Shaping a minibinder for an archaeal ASCH domain protein

The target is an ASCH domain-containing protein from Euryarchaeota, and the binder is a helical miniprotein of 64 residues.

Target sequence: MMTEKKKGLIVREPYATLIVEGEKVWEIRKSRTKIRGEVLIISNGKAIGKAELVDVLGPFSPEELAEHFDKHRAEPEFLKEYSNGKPLYAWVFKNAEKFEKPKEVEMAKGVQIWANVVLKD

Starting binder: MKSLAYKFALMIRMARKRFGNNPEVFREVYKYFRENRERFKKMTEEEAKEEIEKFLKELEKKLQ

In silico complex, binder last:
Amino acid sequence: MMTEKKKGLIVREPYATLIVEGEKVWEIRKSRTKIRGEVLIISNGKAIGKAELVDVLGPFSPEELAEHFDKHRAEPEFLKEYSNGKPLYAWVFKNAEKFEKPKEVEMAKGVQIWANVVLKD
Amino acid sequence: MKSLAYKFALMIRMARKRFGNNPEVFREVYKYFRENRERFKKMTEEEAKEEIEKFLKELEKKLQ
């Protein structure tokens, strides 16, 4: 297999770790996405696991999301600041799997949300 | 005075600098910050840096 590009979702810590461990099933973002299916979870330039993006819910206010802390694991104050008065959306994950060790990837520099990545074996 | 989110992001950056990209450390940072968020709300940025340094030094001893 010469090269295979996969979708990678760039996530900040500690939330990337919480996703691959299955503790965070909602990733909160400022927009919807049409992307579905398996994605790699990218933390600090490495793939630390994978999860399946199955749904996008919303719009939500930060106050509404406070009722769902067990799903997104973000402090209400963080969501209020992040939203800056605009609606938020929950990207819903399932089937999370943490890799035994972070995997090296090739991806474009400067990407902030979605990356097309090639795993290095 | 810096926001609670700013102080949390600072703690994550300082933890990564000291320990690298270590999932166990990030879980411990998350737990500690949640347990102490009311104290952090009242801190100046400089006070938060000192508190974070203290916590990370103790965490390093715990992890050996």

The site combines a nonpolar surface, formed by target P14, Y15, L18 and F78, with the acidic residues E13, E21, E75, E77 and E81. The binder's first two helices lie against it. Every structure and binding effect described here is computed, with none measured. Each step makes one or more replacements in the template, meaning the best design so far.

1. What does R34E do in the binder's second helix? Prediction: The modelled interaction gets much weaker. Binder R34 rests against target F69 and forms a salt bridge with E75, whereas the variant cannot be placed reliably on the target. Reversing the charge probably turns attraction to E75 into repulsion.

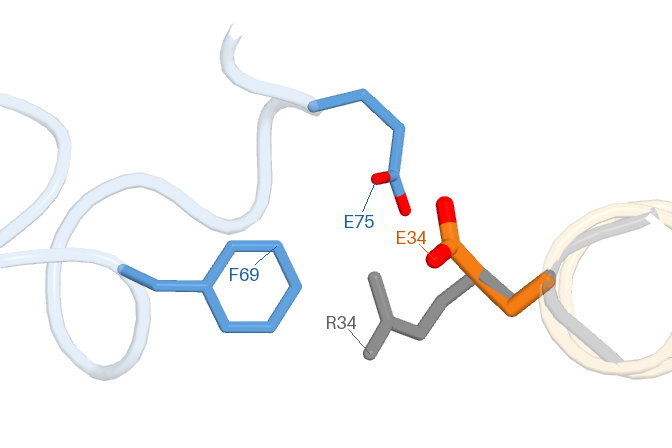
R34E overlaid on the template's pose near target F69 and E75, with the old side chain gray, the new one orange and target residues blue. Here and below, any dashes link polar atoms that lie close in one sampled model; the text counts only contacts that most of the models share.

2. How does N21R, in the loop between the first two helices, fare? Prediction: It is expected to be very damaging. Binder N21 only grazes target E13, S43 and N44, yet with arginine there is no dependable model of the complex. Such light contacts do not explain so large a loss.

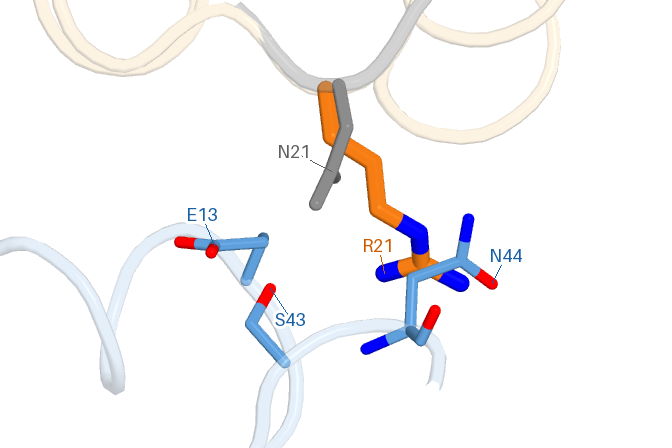
R21 of the N21R variant, superimposed on the template's pose beside target E13, S43 and N44.

3. What happens when I12M and R37N come together? Prediction: Computed binding is far weaker. In the template, binder I12 sits against target E13 and P14, and binder R37 pairs with target E75. The variant has no clear binding position. Losing the positive charge may matter, as may exchanging a branched side chain for a flexible one, but their effects cannot be separated.

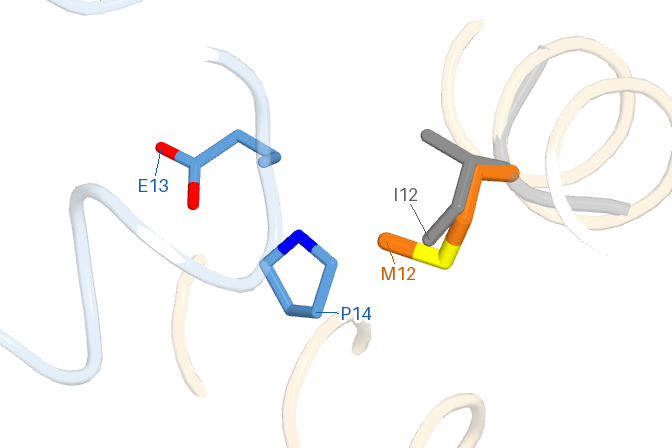
I12M laid onto the template's pose, with target E13 and P14.

4. What about F26N combined with R34E? Prediction: The pair is predicted to be highly damaging. It removes the binder ring that covers target E13 and P14 and reverses the charge facing target E75, and no trustworthy arrangement emerges. R34E alone already has a large effect, so this says little about F26N.

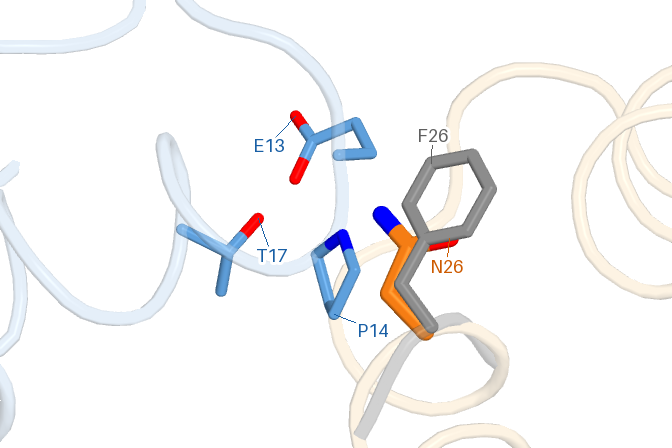
F26N overlaid on the template's pose near target E13, P14 and T17.

5. How does the binder respond to N21F? Prediction: Its modelled interaction gets much weaker. A large nonpolar ring replaces the small amide that skims target E13, S43 and N44. The resulting placement is too uncertain to show why this template takes the ring poorly.

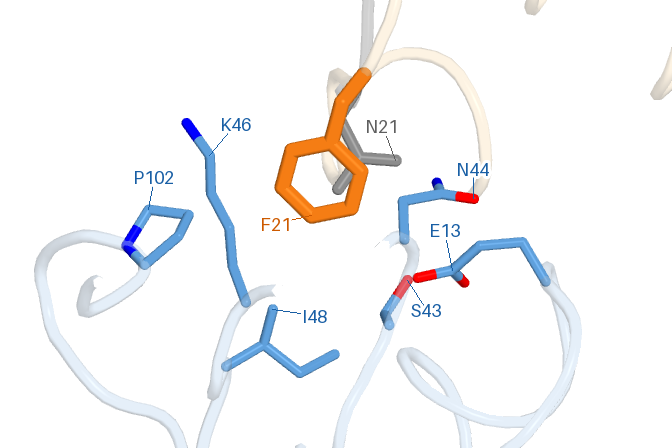
N21F among target E13, S43, N44, K46, I48 and P102.

6. What follows from R37Y in the second helix? Prediction: A steep drop in predicted binding, with no reliable docking arrangement. Binder R37 lies against target E75 and forms a salt bridge with it. Tyrosine offers bulk without charge, so the lost pairing is a plausible cause, consistent with the variant containing R37N.

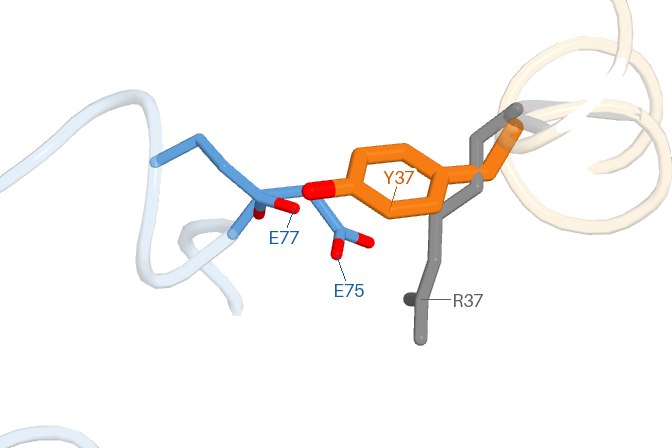
R37Y superimposed on the template's pose beside target E75 and E77.

7. What does A5L do in the first helix? Prediction: The modelled interaction gets stronger. Binder A5 touches target F78; leucine keeps that contact and also reaches E81. Elsewhere, binder F33 now meets target E75. The larger side chain seems to cover surface that alanine leaves unused. This design becomes the template.

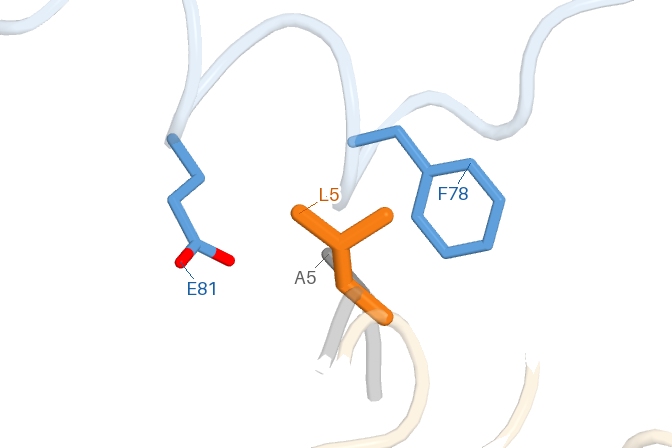
A5L with target F78 and E81.

8. How does R16E, further along the first helix, affect the design? Prediction: The replacement is predicted to be advantageous. Binder R16 leans on target N44, while the new glutamate forms a hydrogen bond with it. A carboxylate is a good acceptor for an asparagine amide, which may account for the gain. E16 joins L5 in the template.

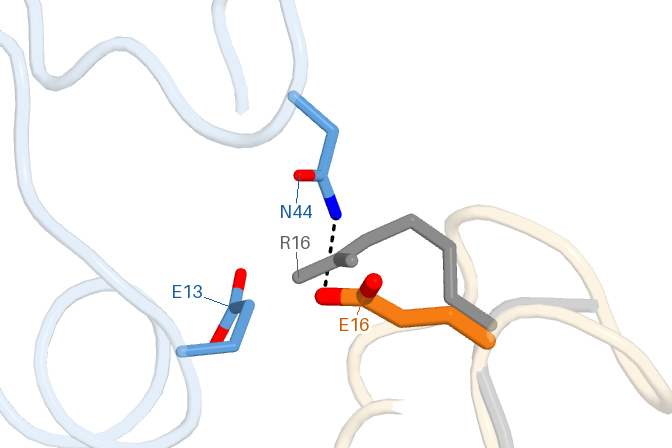
R16E beside target E13 and N44.

9. What if N21Q lengthens the loop's amide side chain? Prediction: Predicted binding is much weaker. In this template, binder N21 hydrogen-bonds to the backbone and side chain of target S43. Glutamine bonds to S43 and N44 but lacks the backbone link. Binder P23 and F33 also lose touch with target T17 and E75, although binder S3 and R27 gain contacts with target E81 and E21. The extra length may shift how the binder sits. N21 stays.

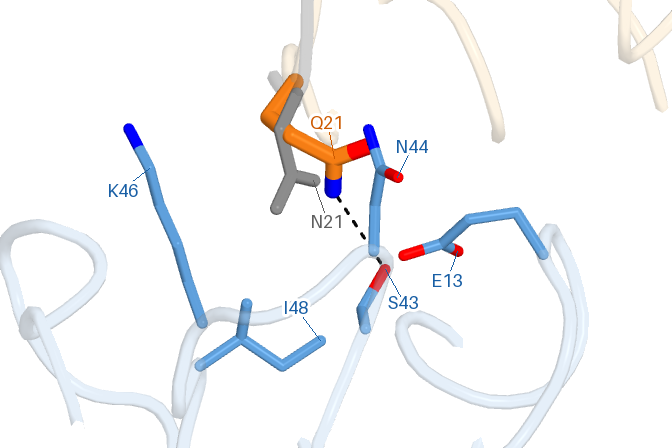
N21Q among target E13, S43, N44, K46 and I48.

10. What comes of making P23Y, F26Y and T44N at once? Prediction: Computed binding is stronger. In the second helix, binder P23 touches only target T17. Y23 also lies against I48 and K98 and hydrogen-bonds to the backbone of I48 and F99. Binder Y26 keeps the ring contact with target E13 and P14 and adds a hydrogen bond to target N44. Binder position 44, in a loop, has no lasting target contact before or after. Among other shifts, binder N21 trades its bonds to target S43 for bonding to target N44. The tyrosines look like the main contributors, though neither is isolated. All three replacements are carried forward.

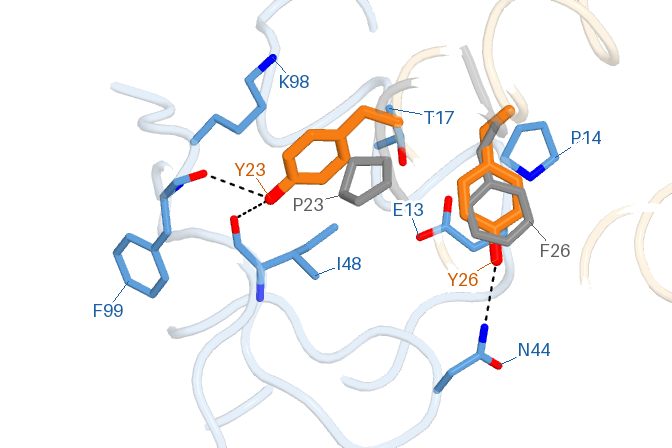
P23Y and F26Y with target E13, P14, T17, N44, I48, K98 and F99.

11. How do L5Y and N21F act together? Prediction: The modelled interaction gets much stronger. Binder Y5 keeps leucine's contact with target F78, gives up E81 and hydrogen-bonds to R12. Binder position 21 leaves target N44 and settles its new ring on the nonpolar I48 and P102, while binder Y26 loses its bond to target N44. N21F alone is predicted to be very damaging in step 5, so its effect appears to depend on context, perhaps on binder Y23 now sharing target I48. The credit cannot be divided, and both replacements enter the template.

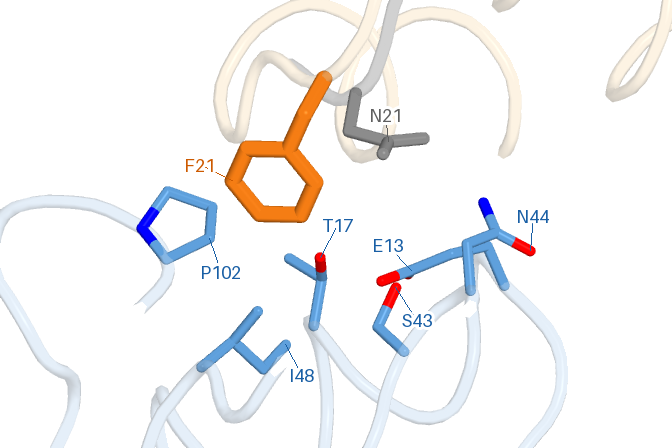
N21F surrounded by target E13, T17, S43, N44, I48 and P102.

12. What is the effect of Y23L? Prediction: Expected binding falls sharply. Leucine still touches target T17, I48 and K98, but it cannot make tyrosine's hydrogen bonds to the I48 and F99 backbone. Binder Y26 also parts from target T17, while binder F21 picks up target S43, N44 and K46. This suggests that nonpolar contact cannot substitute for the hydroxyl at position 23.

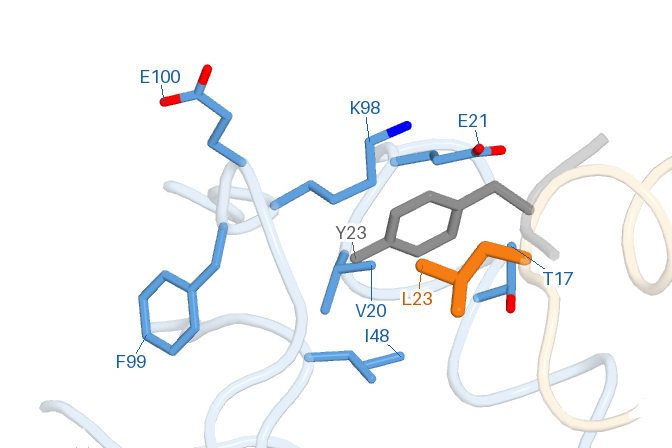
Y23L near target T17, I48, K98 and F99.

13. How does Y23E fare alongside E50K? Prediction: The combination is predicted to be severely damaging, and the binder's placement becomes uncertain. Binder E50, in the third helix, has no persistent target contact. Suspicion therefore falls on losing the Y23 ring and its bonds to the backbone of target I48 and F99, although an effect of E50K cannot be excluded.

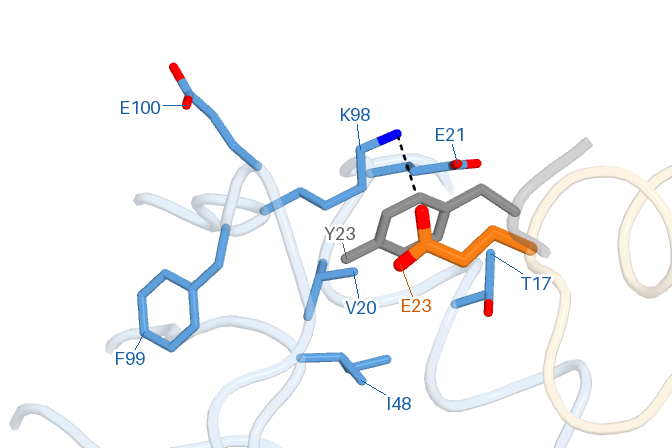
Y23E with target T17, E21, I48, K98, F99 and E100.

14. What does L4S do at the start of the first helix? Prediction: It makes the modelled interaction far weaker. Binder L4 nestles against target E77 and F78, which serine hardly reaches. A small polar side chain probably leaves the F78 ring less well covered. The template keeps L4.

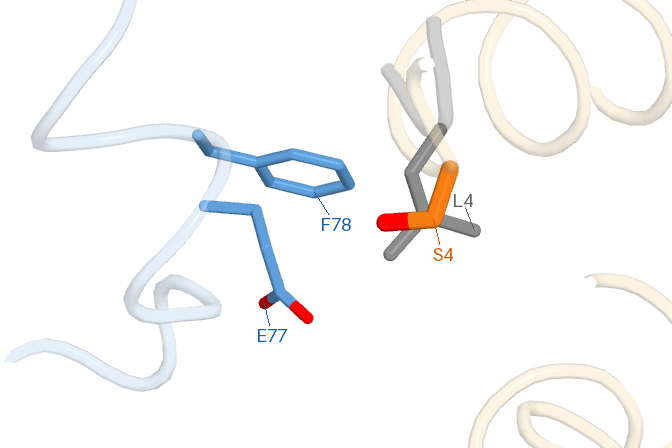
L4S beside target E77 and F78.

15. What happens with F21D plus Y26F? Prediction: Predicted binding is much weaker. Binder D21 forms a salt bridge with target K46 in place of the ring's contacts with I48 and P102. Binder F26 stays on target E13 and P14 but lacks the T17 contact that Y26 has in this template. Binder Y5 also loses its bond to target R12 and touches E81 instead. The new charge pair apparently cannot offset these losses, though neither replacement can be blamed alone.

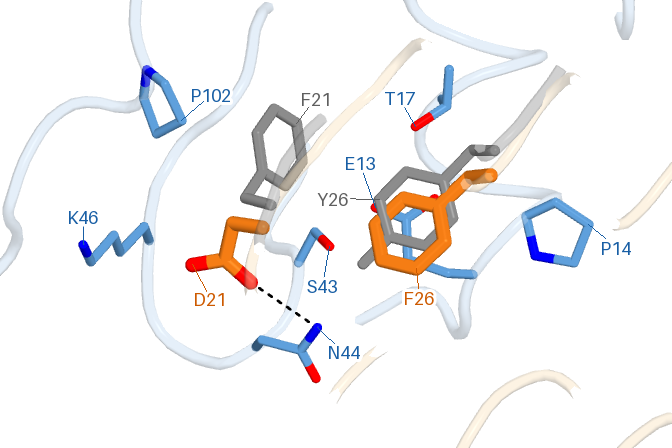
Y26F and F21D among target E13, P14, T17, K46 and P102.

16. What results from Y23S, Y26L and R27E in the second helix? Prediction: The trio is predicted to be very damaging, leaving no credible model of the complex. It removes the binder rings that cover target P14, T17 and I48, and puts an acid where binder R27 pairs with target E21. R27 does sit near the like-charged target K98, but any relief there seems outweighed. The individual effects remain unresolved.

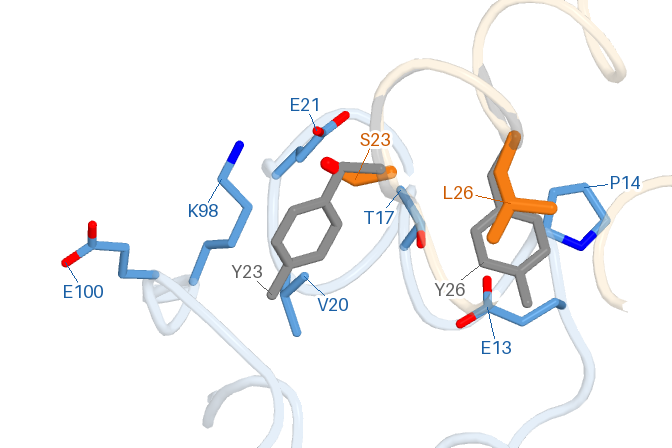
Y23S and Y26L laid onto the template's pose near target E13, P14, T17, E21 and K98.

The best design overall is the template from step 11. It carries A5Y, R16E, N21F, P23Y, F26Y and T44N, and its predicted binding is far stronger than that of the starting binder, with a confidently modelled interface.

Final binder: MKSLYYKFALMIRMAEKRFGFNYEVYREVYKYFRENRERFKKMNEEEAKEEIEKFLKELEKKLQ

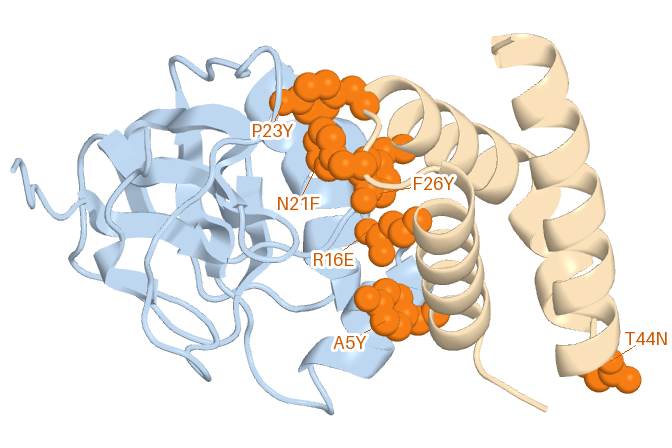
The final complex, with the target pale blue, the binder pale orange and side chains that differ from the start shown as orange spheres.

Against this target, the predictions favor large nonpolar and aromatic side chains across the core of the site. Binder L4, Y5, F8 and F33 gather around target F78, while binder F8, I12, Y26 and Y30 cover target P14. Tyrosine suits positions where a polar partner lies within reach: binder Y23 bonds to the backbone of target I48 and F99, Y30 to that of target R73, and Y5 to target R12.

Around this core, they favor positive side chains facing the target's acids, with binder R27 at target E21, R34 and R37 at target E75, and K41 at target E77. At binder position 16, which faces target N44, a hydrogen-bonding glutamate is preferred to arginine.

The predictions argue against removing the positive charge at binder position 34 or 37, shrinking L4 to serine, or giving up tyrosine at 23. Position 21 needs particular care: phenylalanine fits against target I48 and P102 in the final design, yet is predicted to be very damaging in the starting one, so it is best judged together with the rest of the interface.